Client: The target is D-alanine--poly(Phosphoribitol) ligase subunit 2, from Eubacteriales.

Target sequence: MIDVTNLLWEICEDKRVFDPDFDLLSSEVLDSFAMIELFSRLEDAGIELYPTRIDRESLRTPRRIEALIRQASASL

Starting minibinder: EEEEESERSRRRRRRRREFHEAQAAFFELVLSGNRDEAKLRELKRRMLKSLGLPVTPRIRRILAEVLIMFAGELPEDDARALYEFLASP

Predicted structure:
């Protein structure tokens, strides 16, 4: 099981990722650089996500990212 | 106040800044319609290098998909051409 909050902390280095409803996109905490790191880390863990097939709103908060990952893991 | 940053954290912050500088220049050319392919190719290389990851076909595809996501709304043909440019060697 992936600890999404800790993963986001390692990538973004911003303590606001510990707030599950924090807006990562408007704040630019999860910018394009961090997003590439995120998808790269998820693939290393065996979770295949295709950024162009994902609604950007699914990436807005840590809670939504966790839900996205859980959904993707269930289709394994 | 002093907070010691790890060398890793400082290197990452530097790479992140370099990535965004290259990304901004890349999109400026693309959105203005300036198709200087040599410059676009150089900027792609700089973005890939600044990630600090092995440059593989997978990383190129992730770069392409993420940049399309951040480019905003593009006509489908333009998005496809941009994707293929970014994902190629």

Consultant: The structures are computed rather than measured, so every effect on binding is a prediction.

Client: What does E3L/L53R/F70Q do to the binder? Glu3 has no steady contact, loop residue Leu53 grazes target Ser40, and Phe70 in helix 3 packs against target Asp31, Ser32 and Met35.

Consultant: The modelled interaction gets stronger, and this candidate becomes the reference. Arg53 rests on target Ser40 and forms a salt bridge with Asp44, while Gln70 hydrogen-bonds to target Ser32 and Arg56 and still touches Met35. Both probably suit these polar surroundings better than hydrocarbons do, though the credit cannot be divided. Leu3 makes no contact.

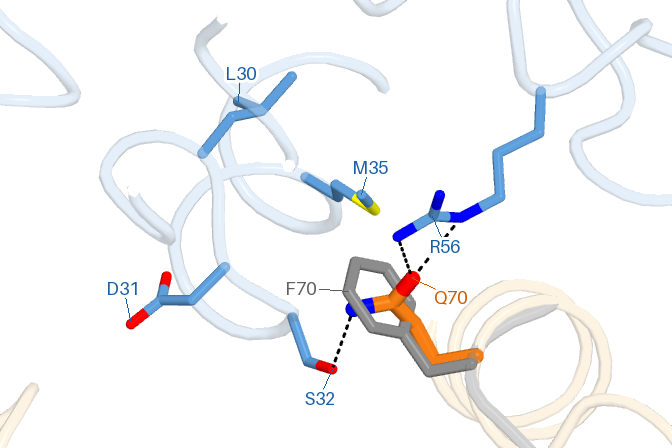
F70Q near target Asp31, Ser32, Met35 and Arg56, with the old side chain gray, the new one orange and target residues blue. Only one of the repeated predictions is pictured each time, with dashes for its possible hydrogen bonds; the text follows the consensus of the predictions, so the two can differ.

Client: And R12L/Q23I/M69Y? In helix 1, Arg12 hydrogen-bonds to the backbone of target Ile11, packs on Phe33 and pairs with Glu37, while Gln23 bonds to target Ser32. Met69 lies against target Met35, Pro51 and Leu59.

Consultant: It comes out far behind in the prediction. Tyr69 keeps methionine's partners, but Leu12 and Ile23 have no side-chain groups for hydrogen bonding. Losing those polar links is a plausible cause.

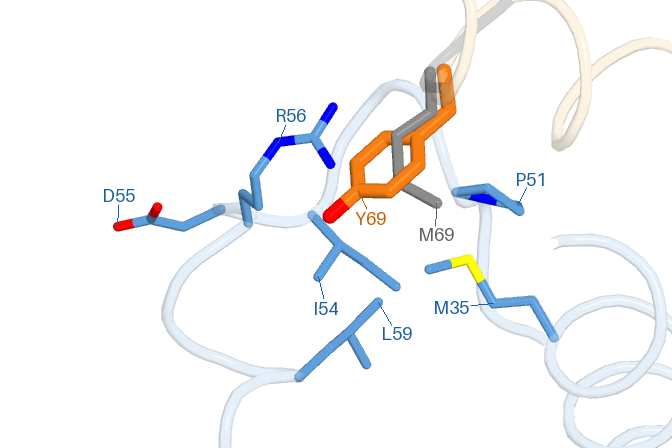
M69Y among target Met35, Pro51, Arg56 and Leu59.

Client: What about R12M/R53Q/I62Y? Both arginines make salt bridges, and Ile62 in helix 3 sits on target Ile36, Phe39 and Ser40.

Consultant: The set is predicted to be harmful. Met12 only packs, and Gln53 trades its salt bridge for hydrogen bonds to target Glu37 and Ser40. Tyr62 reaches target Glu43 but leaves Ile36, so the ring may fit this hydrophobic patch poorly.

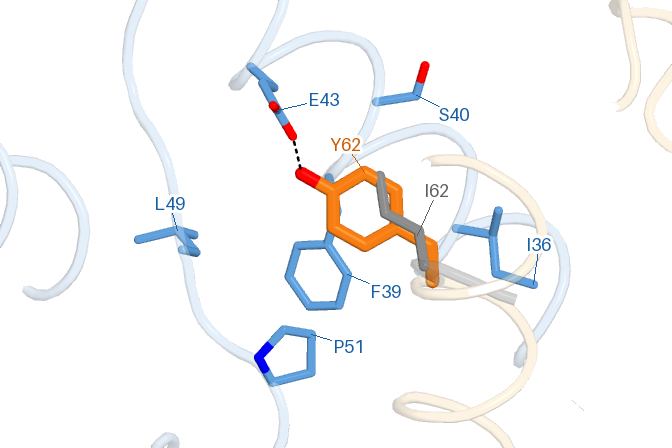
I62Y with target Ile36, Phe39, Ser40 and Glu43.

Client: How does R12A/L63K/E65V fare? Arg12 has its links around target Ile11, Leu63 touches target Ile36, and Glu65 packs on target Pro51 and Thr52.

Consultant: It is much less likely to bind, by the model. Ala12 loses all contact, and Val65 keeps only target Pro51. Lys63 still meets target Ile36, but placing a charge beside that hydrophobic residue may add to the cost.

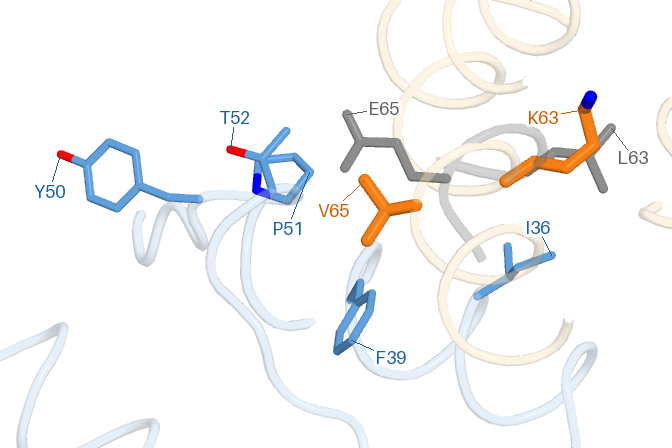
E65V and L63K near target Ile36, Pro51 and Thr52.

Client: Take R15E/R16E/E65Y/M69I. Both helix 1 arginines pack on target Phe33, and Arg16 also bonds to Asp31 and the Val29 backbone. Glu65 and Met69 flank target Pro51.

Consultant: The modelled interaction gets weaker. Glu15 hardly reaches target Phe33, and Glu16 loses both polar links. Tyr65 shifts to target Tyr50, while Ile69 gives up Met35 and Pro51 for neighbouring residues. Adding acids opposite an acidic surface is a likely liability.

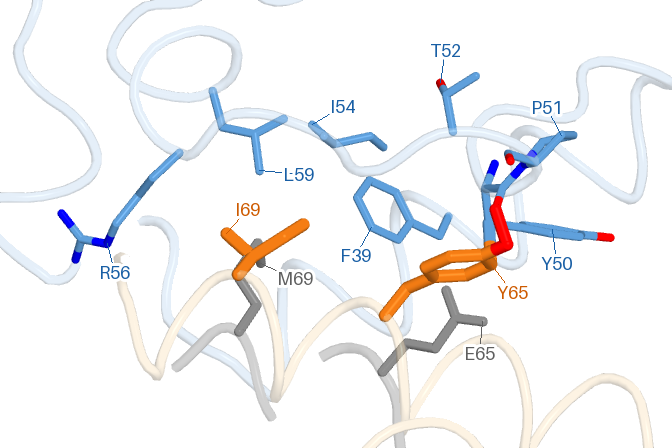
E65Y and M69I with target Phe39, Tyr50, Ile54, Arg56 and Leu59.

Client: What happens with F19V/R58K/E65G? Phe19 in helix 1 covers target Ser32, Phe33 and Ile36. Arg58 in helix 3 pairs with target Glu43 and Asp44, and Glu65 rests on target Pro51 and Thr52.

Consultant: These are predicted to be tolerated, and the reference stays. Val19 touches only target Phe33, Lys58 keeps the Asp44 bridge, and Gly65 makes little contact. New packing by binder Met69 and Tyr83 may compensate, or the lost contacts may matter little.

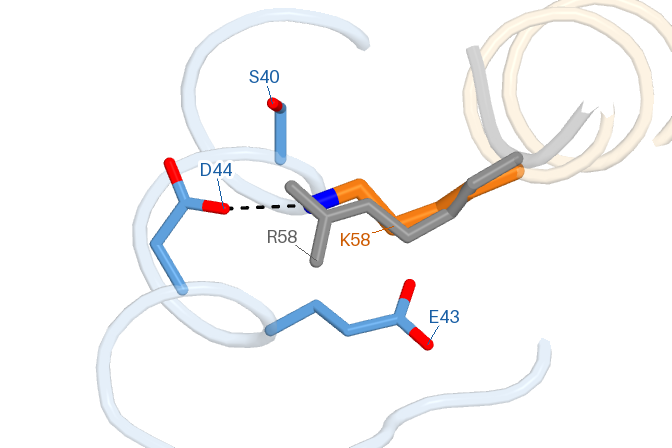
R58K beside target Ser40, Glu43 and Asp44.

Client: And R53D/R61P/M69P/Q70Y? Arg53 bridges to target Asp44, and Arg61 in helix 3 pairs with target Glu43 and touches Tyr50. Met69 and Gln70 both meet target Met35, with Gln70 also bonding to Ser32 and Arg56.

Consultant: This candidate falls behind in the prediction. Asp53 and both prolines lose steady contact, and Tyr70 merely packs on target Ser32. Proline lacks the backbone hydrogen that a helix uses for bonding, so helix 3 may suffer too.

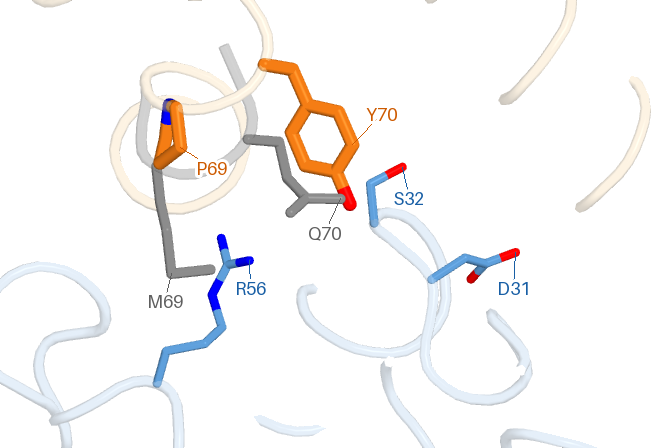
Q70Y and M69P near target Asp31, Ser32 and Arg56, with the old binder laid onto the new pose.

Client: What of R12Q/R58K/R61Y? Arg12 pairs with target Glu37 and bonds to the Ile11 backbone, while the other two arginines share target Glu43.

Consultant: The prediction is essentially level, so the reference stands. Gln12 hydrogen-bonds to the backbones of target Glu10 and Ile11, suggesting that a flexible polar residue can serve there without a charge. Lys58 pairs with target Glu43 and Glu48, perhaps covering for Tyr61, which has no steady contact.

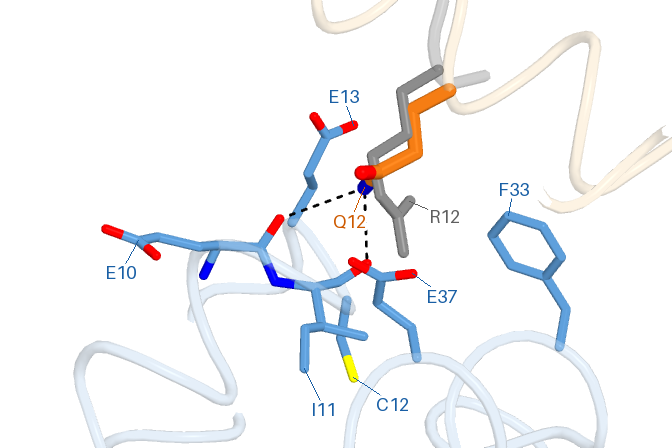
R12Q with target Glu10, Ile11, Phe33 and Glu37.

Client: How about R12Y/R16Y/I62M? Those arginines pair with target Glu37 and Asp31 respectively, and Ile62 lies on target Ile36, Phe39 and Ser40.

Consultant: Binding is less likely, by the model. The tyrosines each make a hydrogen bond and pack on target Phe33, but neither can form a salt bridge. Met62 loses target Ser40, and binder Arg58, Arg61 and Gln70 each lose a polar link, so the cost may be spread across the interface.

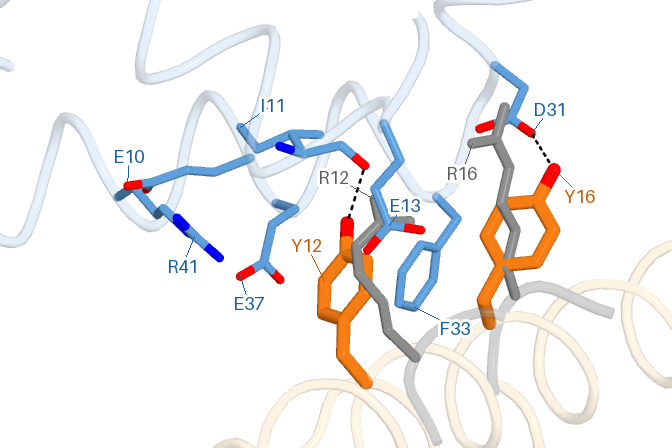
R12Y and R16Y around target Ile11, Asp31, Phe33 and Glu37.

Client: What does E2N/H20N/E21A do? Glu2 is near the binder's start, His20 and Glu21 are in helix 1, and none steadily touches the target.

Consultant: It is predicted to be advantageous and becomes the reference. Asn20 just brushes target Asp31 and the others stay clear, so contacts do not explain the gain. Removing two negative charges might help against an acidic target.

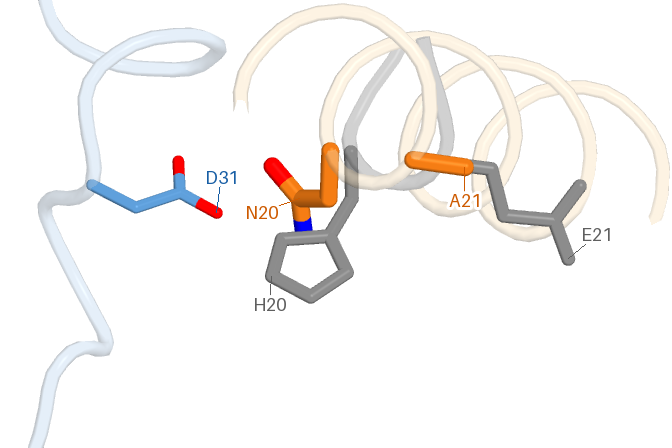
H20N and E21A, with target Asp31.

Client: And S9D/R15W/R58Q? Ser9 in helix 1 hydrogen-bonds to target Glu13, Arg15 leans on target Phe33, and Arg58 pairs with target Glu43 and Asp44.

Consultant: The modelled interaction weakens. Asp9 puts a negative charge next to target Glu13, Trp15 scarcely touches Phe33, and Gln58 makes only a hydrogen bond to Glu43. Repulsion at position 9 is a reasonable suspect, though it is not isolated.

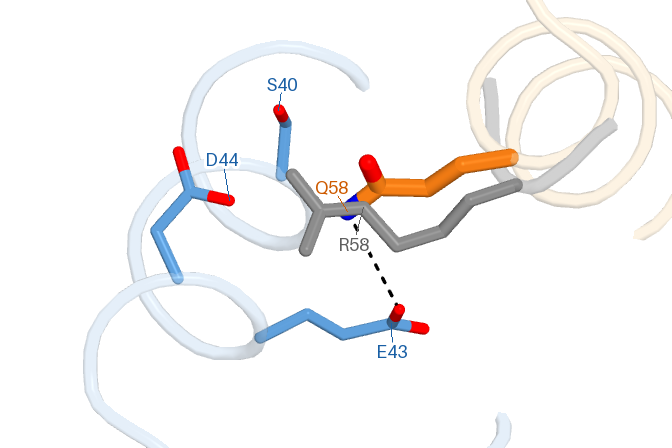
R58Q near target Ser40, Glu43 and Asp44.

Client: Consider I62K/E65L/V66W. Ile62 and Val66 share target Ile36 and Phe39, with Val66 also touching Ser32, Met35 and Pro51. Glu65 lies along target Tyr50, Pro51 and Thr52.

Consultant: That is predicted to be severely damaging. Lys62 gains a bridge to target Glu43, but binder Arg61 loses its own. Leu65 drops target Tyr50, and Trp66 reaches Leu59 while leaving Ser32. A charge and a large ring probably disturb a patch suited to compact hydrophobic residues.

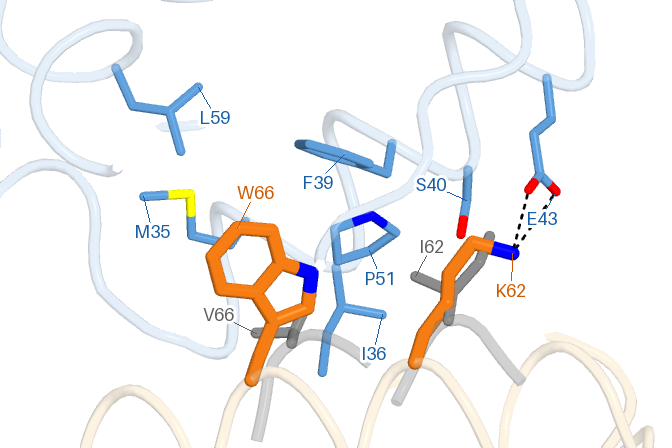
V66W and I62K against target Met35, Ile36, Phe39, Glu43 and Leu59.

Client: What about L63E/E65I/L67F, all in helix 3? Leu63 touches target Ile36, Glu65 spans target Tyr50 to Thr52, and Leu67 grazes target Ser32.

Consultant: It comes out behind in the prediction. Glu63 brings a charge against target Ile36, Ile65 keeps only Pro51, and Phe67 makes no steady contact. Binder Val66 and Ile68 also lose some packing, suggesting that the helix sits less well.

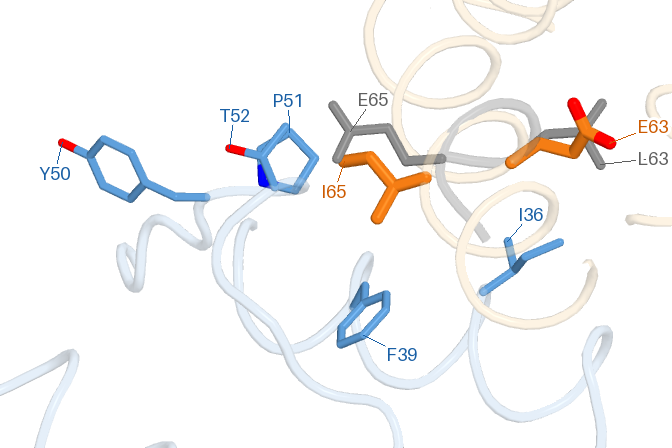
E65I and L63E with target Ile36, Tyr50, Pro51 and Thr52.

Client: And S9P/R12F/L51F? Ser9 bonds to target Glu13, Arg12 to the target's Ile11 backbone, and Leu51 in helix 2 packs on target Phe33 and Ile36.

Consultant: The modelled interaction gets much weaker. Phe51 keeps leucine's partners, but Pro9 and Phe12 give up their hydrogen bonds, and binder Arg53 loses its bridge to target Asp44. The missing polar links are plausible causes, as is crowding by the rings.

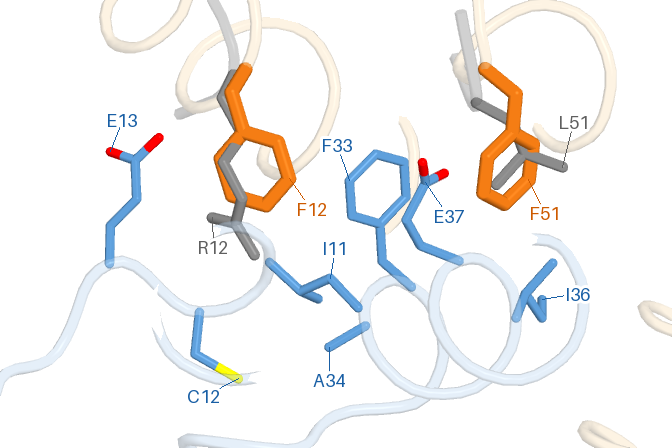
R12F and L51F around target Ile11, Phe33 and Ile36.

Client: How does F19V/Q23D/Q70H do? Phe19 covers target Ser32, Phe33 and Ile36. Both glutamines bond to target Ser32, and Gln70 also bonds to target Arg56.

Consultant: By the model, it is far less likely to bind. Asp23 and His70 keep their bonds to target Ser32, but the Arg56 link goes and Val19 again touches only Phe33. Since F19V was tolerated in other company, the shorter Asp23, the stiffer His70 or the combination may be responsible.

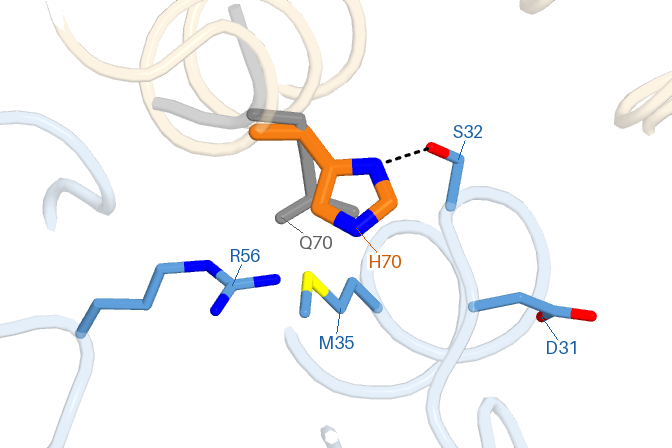
Q70H with target Asp31, Ser32, Met35 and Arg56.

Client: What about R61F/I62Q/L63W/E65W? Arg61 pairs with target Glu43, Ile62 and Leu63 meet target Ile36, and Glu65 runs along target Tyr50 to Thr52.

Consultant: The prediction puts it far behind. Phe61 and Trp65 both pack on target Pro51 and Thr52, and Trp63 stays on Ile36. Gln62 bonds to target Glu43 but abandons Ile36 and Phe39, and added rings apparently cannot replace that central packing.

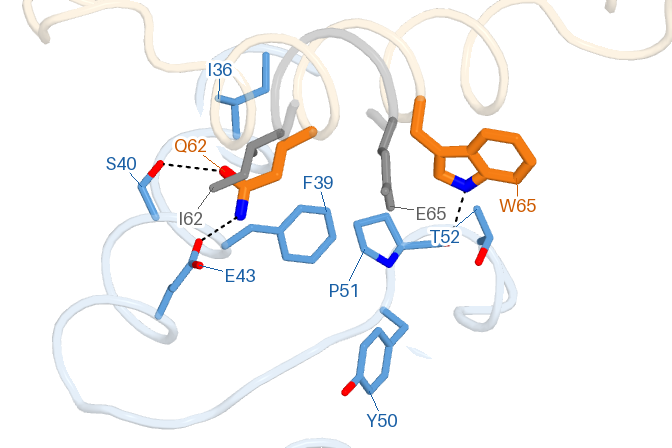
I62Q and E65W near target Ile36, Phe39, Glu43, Pro51 and Thr52.

Client: And Q23E/S50A/R58A/I59L? Gln23 bonds to target Ser32, and Arg58 pairs with target Glu43 and Asp44. Ser50 in helix 2 grazes target Phe33, and Ile59 in helix 3 grazes target Ser40.

Consultant: The set is predicted to be helpful and becomes the reference. Glu23 keeps its bond, Ala50 and Leu59 make only light contact, and Ala58 packs on target Glu43 without salt bridges. Binder Arg61 and Glu65 gain hydrogen bonds to the backbones of target Leu49 and Thr52. Helix 3 may settle better, and alanine and leucine both favor helices, but no single mutation can take the credit.

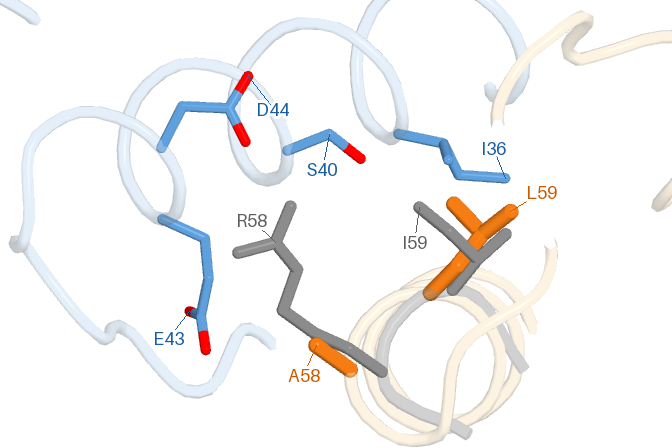
R58A and I59L beside target Ile36, Ser40, Glu43 and Asp44.

Client: What does E23Q/K49V/F85L change? Glu23 bonds to target Ser32, while Lys49 in helix 2 and Phe85 in helix 4 have no steady contact.

Consultant: It is predicted to be harmless but no better, so the reference stays. Gln23 makes the same bond, and Val49 and Leu85 remain off the target. Reach and hydrogen bonding seem to matter more than charge at position 23.

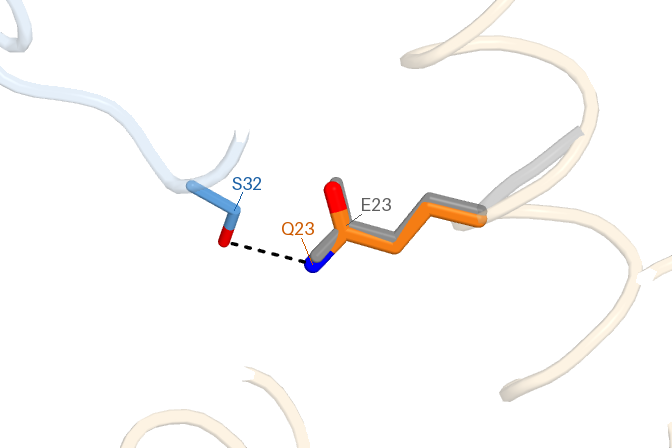
E23Q next to target Ser32.

Client: And R15Y/I62V/L63H/L67Y? Arg15 rests on target Phe33, and Ile62 on target Ile36, Phe39 and Ser40. Leu63 and Leu67 lightly touch target Ile36 and Ser32 respectively.

Consultant: The modelled interaction becomes far weaker. Tyr15, His63 and Tyr67 pack on their predecessors' partners, while Val62 loses target Ser40. Binder Arg61 also loses its backbone bond to target Leu49. The smaller valine and added rings may unseat helix 3.

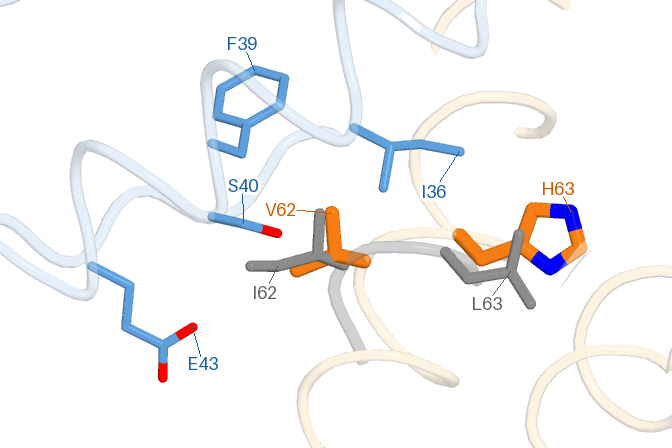
I62V and L63H with target Ile36, Phe39, Ser40 and Glu43.

Client: Which design is best overall?

Consultant: The one carrying E3L/L53R/F70Q, E2N/H20N/E21A and Q23E/S50A/R58A/I59L. It comes out far ahead of the start in the prediction, with a confidently modelled interface.

Its sequence: ENLEESERSRRRRRRRREFNAAEAAFFELVLSGNRDEAKLRELKRRMLKALGRPVTPALRRILAEVLIMQAGELPEDDARALYEFLASP

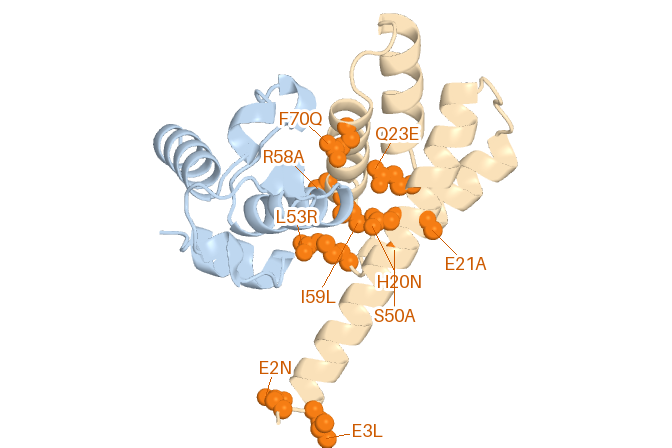
The whole final complex, with the target pale blue, the binder pale orange and side chains that differ from the start as orange spheres.

Client: What does this target want from a binder?

Consultant: The predictions favor a hydrophobic center with polar edges, though the mutations came in groups and individual roles are inferred. Binder Ile62 and Val66 cover target Ile36 and Phe39, Met69 meets target Met35, Pro51 and Leu59, and Leu51 and Phe19 rest on target Phe33 and Ile36. Every candidate that replaced Ile62, Leu63 or Met69 fell behind, so aliphatic side chains of about those sizes look preferable.

At the edges, the predictions favor binder Ser9 facing target Glu13, arginine or glutamine at 12 for the Ile11 backbone, and arginines at 15 and 16 near Phe33 and Asp31. They favor glutamine or glutamate at binder position 23 for target Ser32, Arg53 for target Glu37 and Asp44, and Gln70 for target Ser32 and Arg56. Binder Arg61 and Glu65 make useful-looking bonds along target Glu48 to Thr52, although each was replaced once without a net loss, and position 58 needs no salt bridge.

They disfavor charges or large rings in the center, hydrophobic replacements at binder positions 12 and 65, prolines in the contacting helices, and acids pointed straight at the target's acidic side chains.